Engineer: How can a binder cover exposed aromatic rings while also satisfying the polar and charged groups around them? That is the problem at this site on a stress-response A/B barrel domain-containing protein from leotiomyceta.

The target sequence is: MTIVHMVMFKFRPEVSQEHKDTFVRELRKLKNLDCVKGQRLVVGGASLTDPIERSKGFEFALLSLHENLGELEKYQASKEHHWVTSNYMFPFKEDLMRYDFEVSPEDEWMWNFPTVAAKGVNGENGITHCSE

The starting minibinder is: GRLLSAREREELREEILSAFDEAYEESKDADEFEELVDEYIREIADSMSISQLQDAIQDLAIAIEEAKSERDRGFFAFVKSQLAAALAARLAQ

The two are predicted to dock like this:
């Protein structure tokens, strides 16, 4: 059963935007780990919540898919995850929320996204030109 | 209690940076990194009197302003917040 891994990040007020931008950039690279289902890992922010106070100061959210709990464990134990979290997150966070859940069988269809390959099949060398 | 000397304050800053570097190199993942850092902070807080904790917290505020990098500033700020929590706990006894 697909596992949905969710994390929200709240940084201390003195942490620079440059640091946060670097964290998000490096965190997004984790989608390339083979323990991430179909490269489905996204990081979102800033919050669009209105009023913004309902976001309780959390600035970024990650959502990733894993084939099962064992694959989530490999993700969390990976050296790539260790590097980005230990160097850019843990000493800088004010708070962190993690919530992992197993997708029910009836909802599995919602986590099967179309492949990007369809966009690249029409042109020479895989380039597709937009019509007007 | 005896206050920290200027040399002891400088040594604490250097020890903090070294402790974080060592925790990263010795840990296999972020959970172990957290455990090692938390243990280090507990050990240094336990080694200080209330007066020394107050002194260290005040010096770390200066260290944050003087930090050479964003990473160093983050480490000093994190330790300062943890020592403040330890101080509050002792004052509540």

Analyst: Its helices lie against target Phe90 and Pro91, with target His82 and Ser86 nearby. All structures and binding effects here are computed, not measured, and may be mistaken.

Engineer: Each variant mutates the binder and is compared with the baseline, the best design so far. What does Phe75→Arg do? That ring rests on target Pro91.

Analyst: It gives a large predicted gain and becomes the baseline. Arg75 only grazes target Asn87 and Pro91, so the contacts don't explain the improvement.

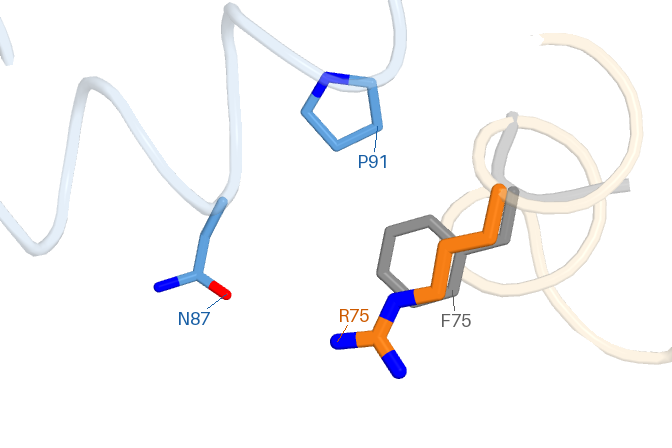
Phe75→Arg near target Asn87 and Pro91, with the old side chain gray, the new one orange and target residues blue. In every panel, a dashed line is a polar contact in that particular model; the text follows the consensus of the predictions, so the two can differ.

Engineer: What about Phe33→Lys with Phe78→Tyr? Phe33 meets target His82, Ser86 and Phe90, while Phe78 covers target Phe90 and Pro91.

Analyst: Computed binding drops sharply, and no reliable bound arrangement emerges. Lysine may suit that patch poorly, but it isn't tested alone.

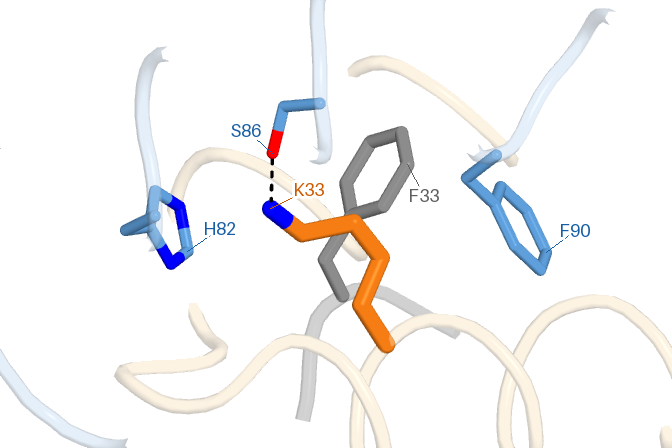
Phe33→Lys with target His82, Ser86 and Phe90.

Engineer: And Val37→Met with Glu70→Gln? Val37 touches target Phe90; Glu70 hydrogen-bonds to target Ser16 and leans on His19.

Analyst: The modelled interaction gets weaker. Met37 keeps its contact, but Gln70 loses target His19 and the bond to Ser16's backbone, which may contribute.

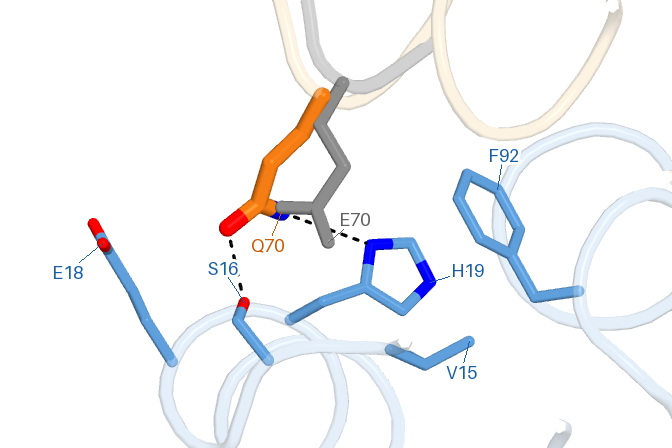
Glu70→Gln near target Ser16 and His19.

Engineer: Suppose Glu70→Ile accompanies Ala30→Asn, where alanine sits against target Thr85?

Analyst: That is a large predicted loss. Asn30 hydrogen-bonds to target Thr85, and Ile70 touches target Glu18 and His19. The cost may lie in lost bonds, to target Ser16 and between binder Gly74 and target Arg12.

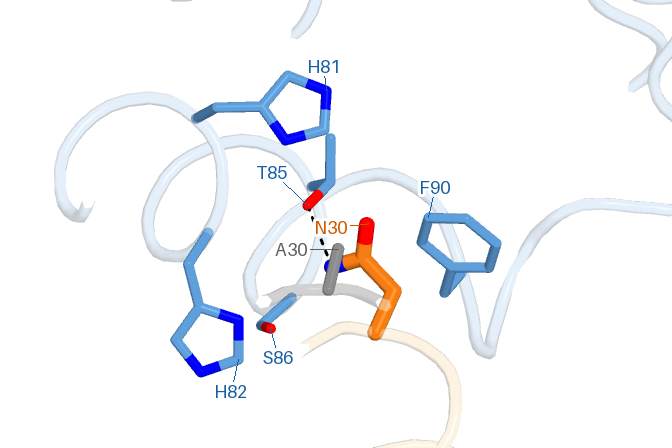
Ala30→Asn beside target Thr85.

Engineer: How does Phe33→Glu fare, replacing the helix 2 ring against target His82, Ser86 and Phe90?

Analyst: Computed binding is about level, so the baseline stays. Glu33 hydrogen-bonds to the first two and still touches the third. Polar bonds plausibly compensate for the ring's packing.

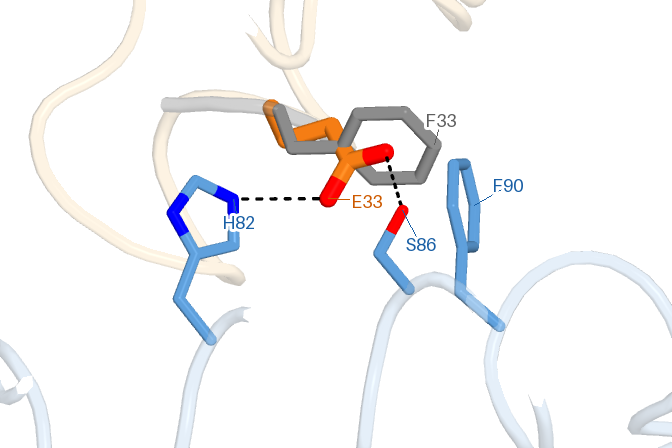
Phe33→Glu among target His82, Ser86 and Phe90.

Engineer: What of Ala30→Leu and Glu34→Met, at positions touching target Thr85 and Phe90 respectively?

Analyst: Computed binding goes down. Leu30 spreads across target His81, Thr85, Ser86 and Phe90, and Met34 stays on Phe90. The extra hydrophobic contact doesn't account for a loss.

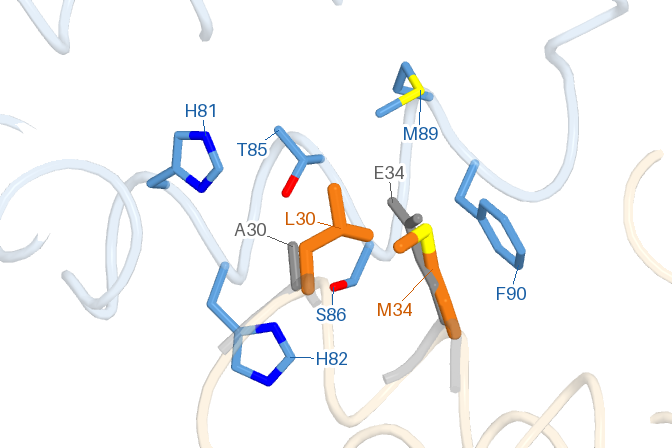
Ala30→Leu and Glu34→Met near target Thr85 and Phe90.

Engineer: Consider Glu70→Phe, Arg71→Met and Arg75→Lys. Glu70 bonds to target Ser16, Arg71 skims target Phe92, and Arg75 skims target Asn87 and Pro91.

Analyst: Together they bring a predicted loss. Phe70 rests on target His19, Met71 on target Asn87 and Phe92, and Lys75 brushes target Pro91. Losing the Ser16 bonds or Arg75 could be responsible.

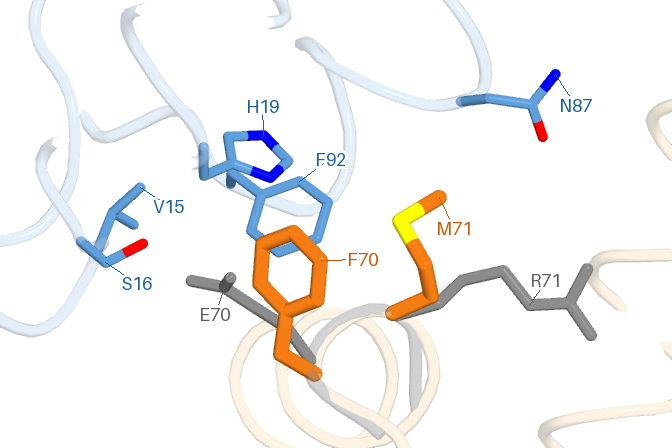
Glu70→Phe and Arg71→Met with target Ser16, His19, Asn87 and Phe92.

Engineer: Tyr24, in helix 1, lies across target His82, Trp83 and Ser86. What follows from Tyr24→Ile?

Analyst: The modelled interaction gets much weaker. Ile24 hardly reaches the target, and neighbouring contacts from binder Ser27 and Ala30 are lost. A short, branched side chain probably cannot replace the broad ring.

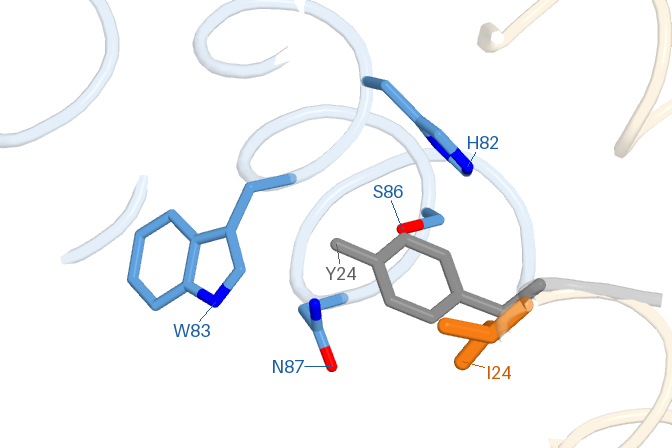
Tyr24→Ile beside target His82, Trp83 and Ser86.

Engineer: And Ala30→Gly with Phe33→Ile, changing the residues against target Thr85 and the His82, Ser86 and Phe90 patch?

Analyst: The predicted loss is large, with no dependable placement of the binder. Glycine may loosen helix 2 while isoleucine covers less surface, though their effects can't be separated.

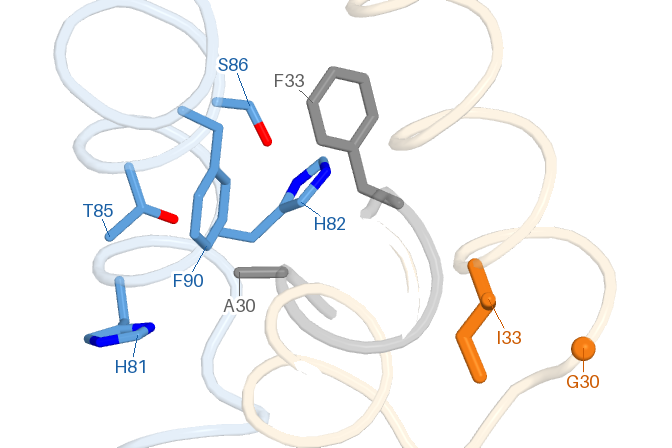
Phe33→Ile and Ala30→Gly with target His82, Thr85 and Phe90.

Engineer: What about Asp29→Thr with Ala30→Asp? Loop residue Asp29 grazes target Gln76, Ala77 and His82, and Ala30 meets target Thr85.

Analyst: Computed binding falls steeply. Yet Thr29 touches target Ala77, and Asp30 bonds to target Thr85 and forms a salt bridge with Arg98. Stripping water from that carboxylate may cost more than these bonds repay.

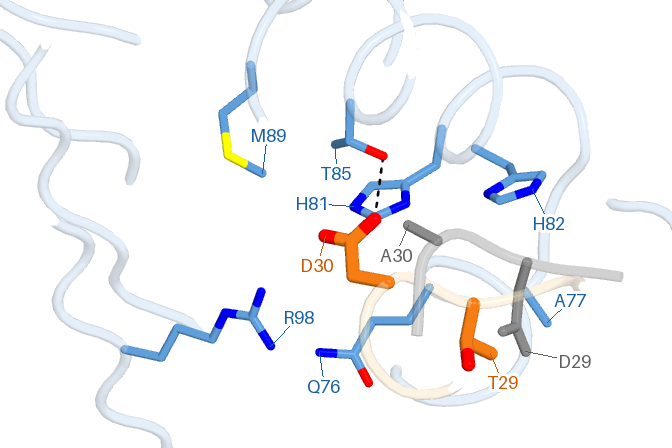
Ala30→Asp and Asp29→Thr near target Ala77, Thr85 and Arg98.

Engineer: Now combine Asp29→Thr, Phe33→Glu and Phe78→Tyr: that lightly touching loop residue and two rings on target Phe90.

Analyst: The modelled interaction gets stronger, and all three join the baseline. Thr29 settles against target Gln76 and Ala77, Glu33 bonds to target His82 and Ser86, and Tyr78 preserves its packing. Binder Asp31 also pairs with target Arg98, though Glu70 lets go of target Ser16. Since Glu33 alone is neutral, the gain seems to need one or both companions.

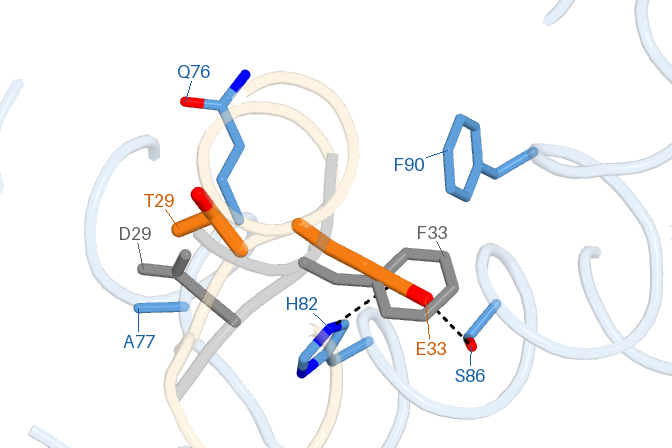
Phe33→Glu and Asp29→Thr with target Gln76, Ala77, His82 and Ser86.

Engineer: What do Asp31→Asn and Ala77→Val do? Asp31 holds that salt bridge, and the binder's Ala77 brushes target Arg12 and Glu14.

Analyst: They produce a predicted loss. Val77 presses against target Arg12, but Asn31 scarcely meets target Arg98. The missing charge pair is a likely cause.

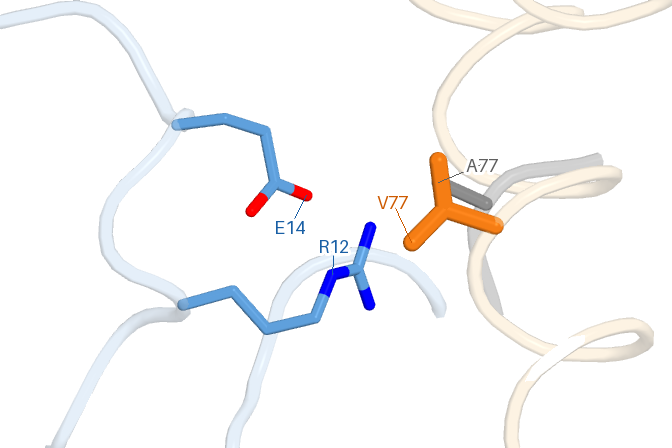
Ala77→Val beside target Arg12 and Glu14.

Engineer: Take Ala30→Tyr, Arg71→Asn and Tyr78→Trp. Ala30 now skims target His82 and Thr85, Arg71 skims target Asn87 and Phe92, and Tyr78 covers target Phe90 and Pro91.

Analyst: Computed binding hardly moves, and the baseline holds. Tyr30 extends to target Met89, Lys93 and Leu96, Trp78 adds target Lys93, and Asn71 remains peripheral. There appears to be room for rings, without net benefit here.

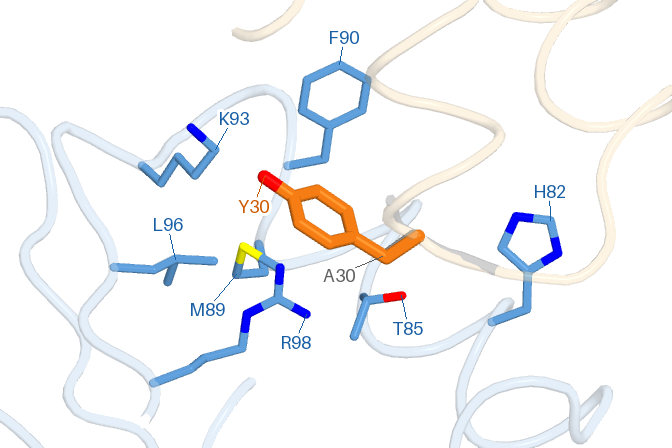
Ala30→Tyr among target Thr85, Met89, Lys93 and Leu96.

Engineer: And Gly74→Arg, Ala77→Ile and Tyr78→Phe? Gly74's backbone bonds to target Arg12, which binder Ala77 grazes, and Tyr78 lies on target Phe90 and Pro91.

Analyst: A large predicted loss follows. Arg74 pairs with target Glu14 but gives up the backbone bond, Ile77 has no lasting contact, and Phe78 packs as before. Glycine may allow a close approach that bulk prevents.

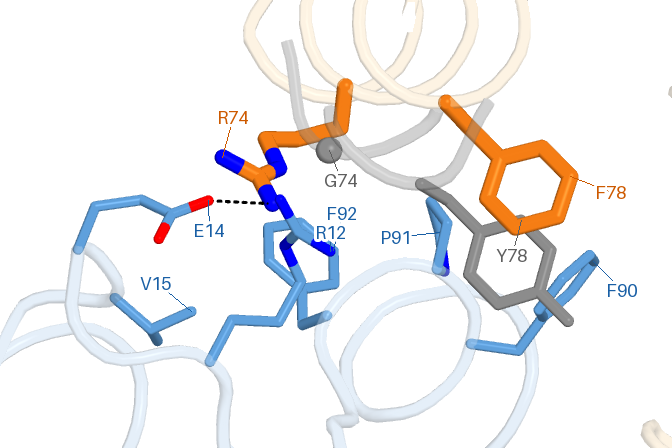
Gly74→Arg and Tyr78→Phe with target Arg12, Glu14, Phe90 and Pro91.

Engineer: How about Glu33→Tyr, Ala63→Leu and Lys68→Arg? Only Glu33 steadily contacts the target, at His82, Ser86 and Phe90.

Analyst: The modelled interaction weakens. Tyr33 lies against target Ser86 and Phe90 without glutamate's hydrogen bonds, and the others stay out of contact. Those bonds may matter in this baseline, although phenylalanine does about as well without them in the earlier one.

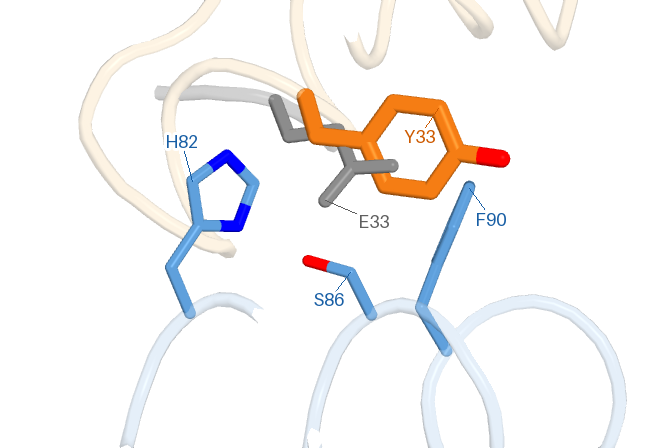
Glu33→Tyr near target His82, Ser86 and Phe90.

Engineer: What happens with Ala85→Lys, at a helix 4 position with no stable target contact?

Analyst: Computed binding is essentially unchanged, so it isn't kept. Lys85 finds no partner either, presumably lying outside the interface.

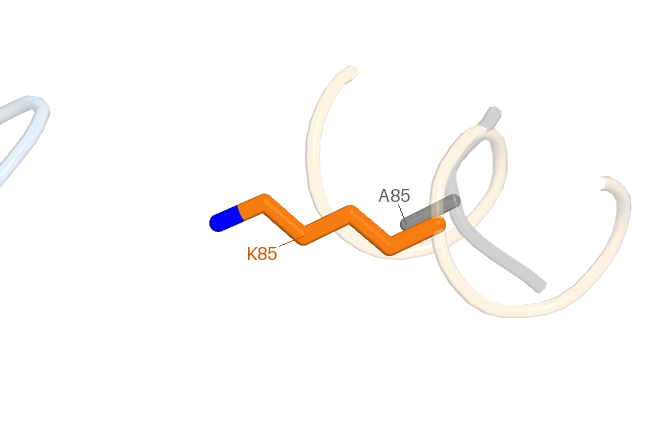
Ala85→Lys, with no target residue close enough to draw.

Engineer: And Ser27→Asn with Arg75→Val? Ser27 brushes target His82, and Arg75 now rests on target Pro91.

Analyst: Computed binding declines. Both replacements keep similar contacts, so the reason is unclear.

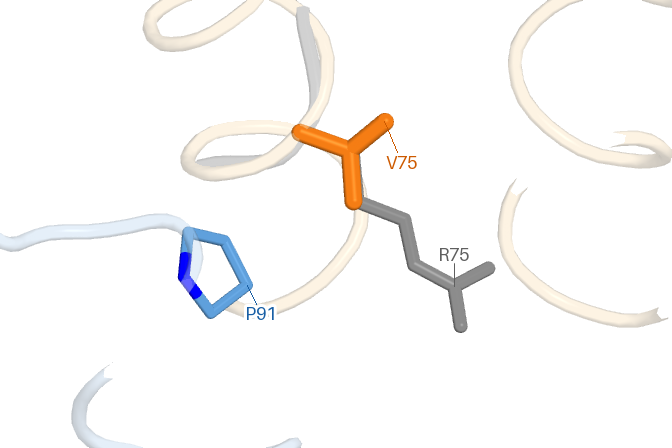
Arg75→Val beside target Pro91.

Engineer: What about Arg71→Leu and Ala77→Gly? The arginine lightly touches target Asn87 and Phe92, the alanine target Arg12 and Glu14.

Analyst: Computed binding goes up, and both enter the baseline. Leu71 sits against target Asn87, while Gly77 just reaches target Arg12. Firmer packing or less crowding could explain it, but neither mutation is isolated.

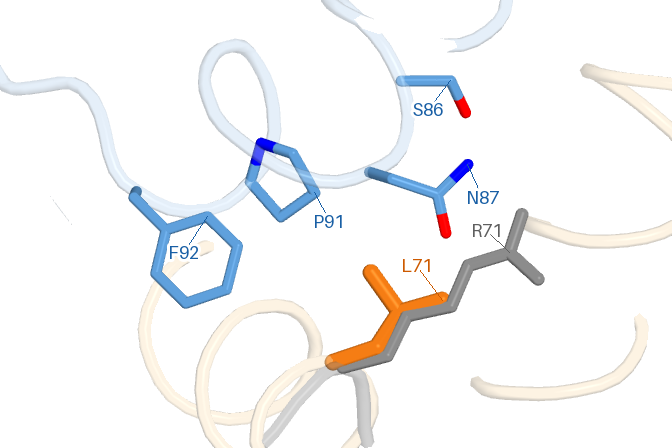
Arg71→Leu near target Asn87 and Phe92.

Engineer: And Phe20→Met, Lys28→Leu and Glu33→Ser? Phe20 touches target Phe90, Lys28 makes a backbone hydrogen bond with target His82, and Glu33 bonds to target His82 and Ser86.

Analyst: The result is a predicted loss. All three replacements make only glancing contact, and new backbone bonds to target His82 elsewhere apparently fail to compensate.

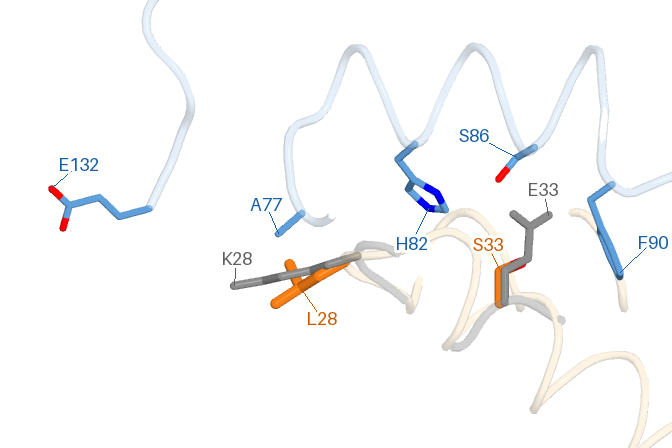
Lys28→Leu and Glu33→Ser with target Ala77, His82, Ser86 and Phe90.

Engineer: Which design ranks highest overall?

Analyst: The one carrying Asp29→Thr, Phe33→Glu, Arg71→Leu, Phe75→Arg, Ala77→Gly and Phe78→Tyr. It shows a large predicted gain over the start, with a confidently modelled interface.

Its sequence is: GRLLSAREREELREEILSAFDEAYEESKTADEEEELVDEYIREIADSMSISQLQDAIQDLAIAIEEAKSELDRGRFGYVKSQLAAALAARLAQ

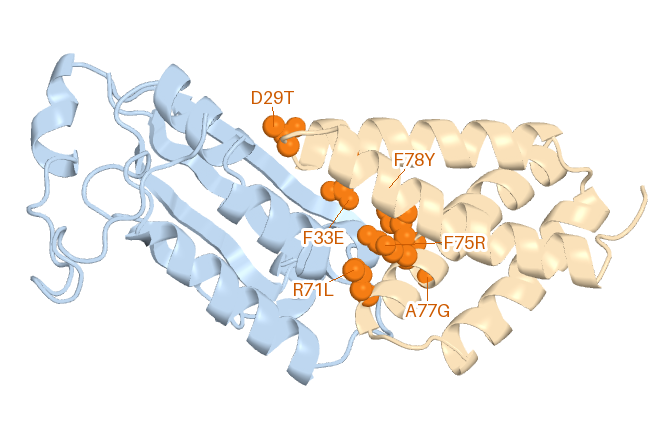
The final complex, with the target pale blue, the binder pale orange and side chains that differ from the start as orange spheres.

Engineer: So what does this target want from a binder?

Analyst: The predictions favor a packed centre with polar partners around it. Binder Tyr24 supplies a ring against target His82, Trp83 and Ser86, while binder Phe20, Val37 and an aromatic residue at 78 surround target Phe90. Binder acids Asp31 and Glu34 pair with target Arg98 and Lys93, and Glu33 bonds to target His82 and Ser86. Arginine over phenylalanine at binder position 75 is the clearest single gain; Thr29, Leu71 and Gly77 have support only in combination.

They disfavor trading Tyr24's ring for isoleucine. Less certainly, because those mutations come in groups, they argue against removing Asp31's charge, enlarging Gly74, or putting asparagine, aspartate or glycine at binder position 30. Added contacts alone are a poor guide to predicted binding here.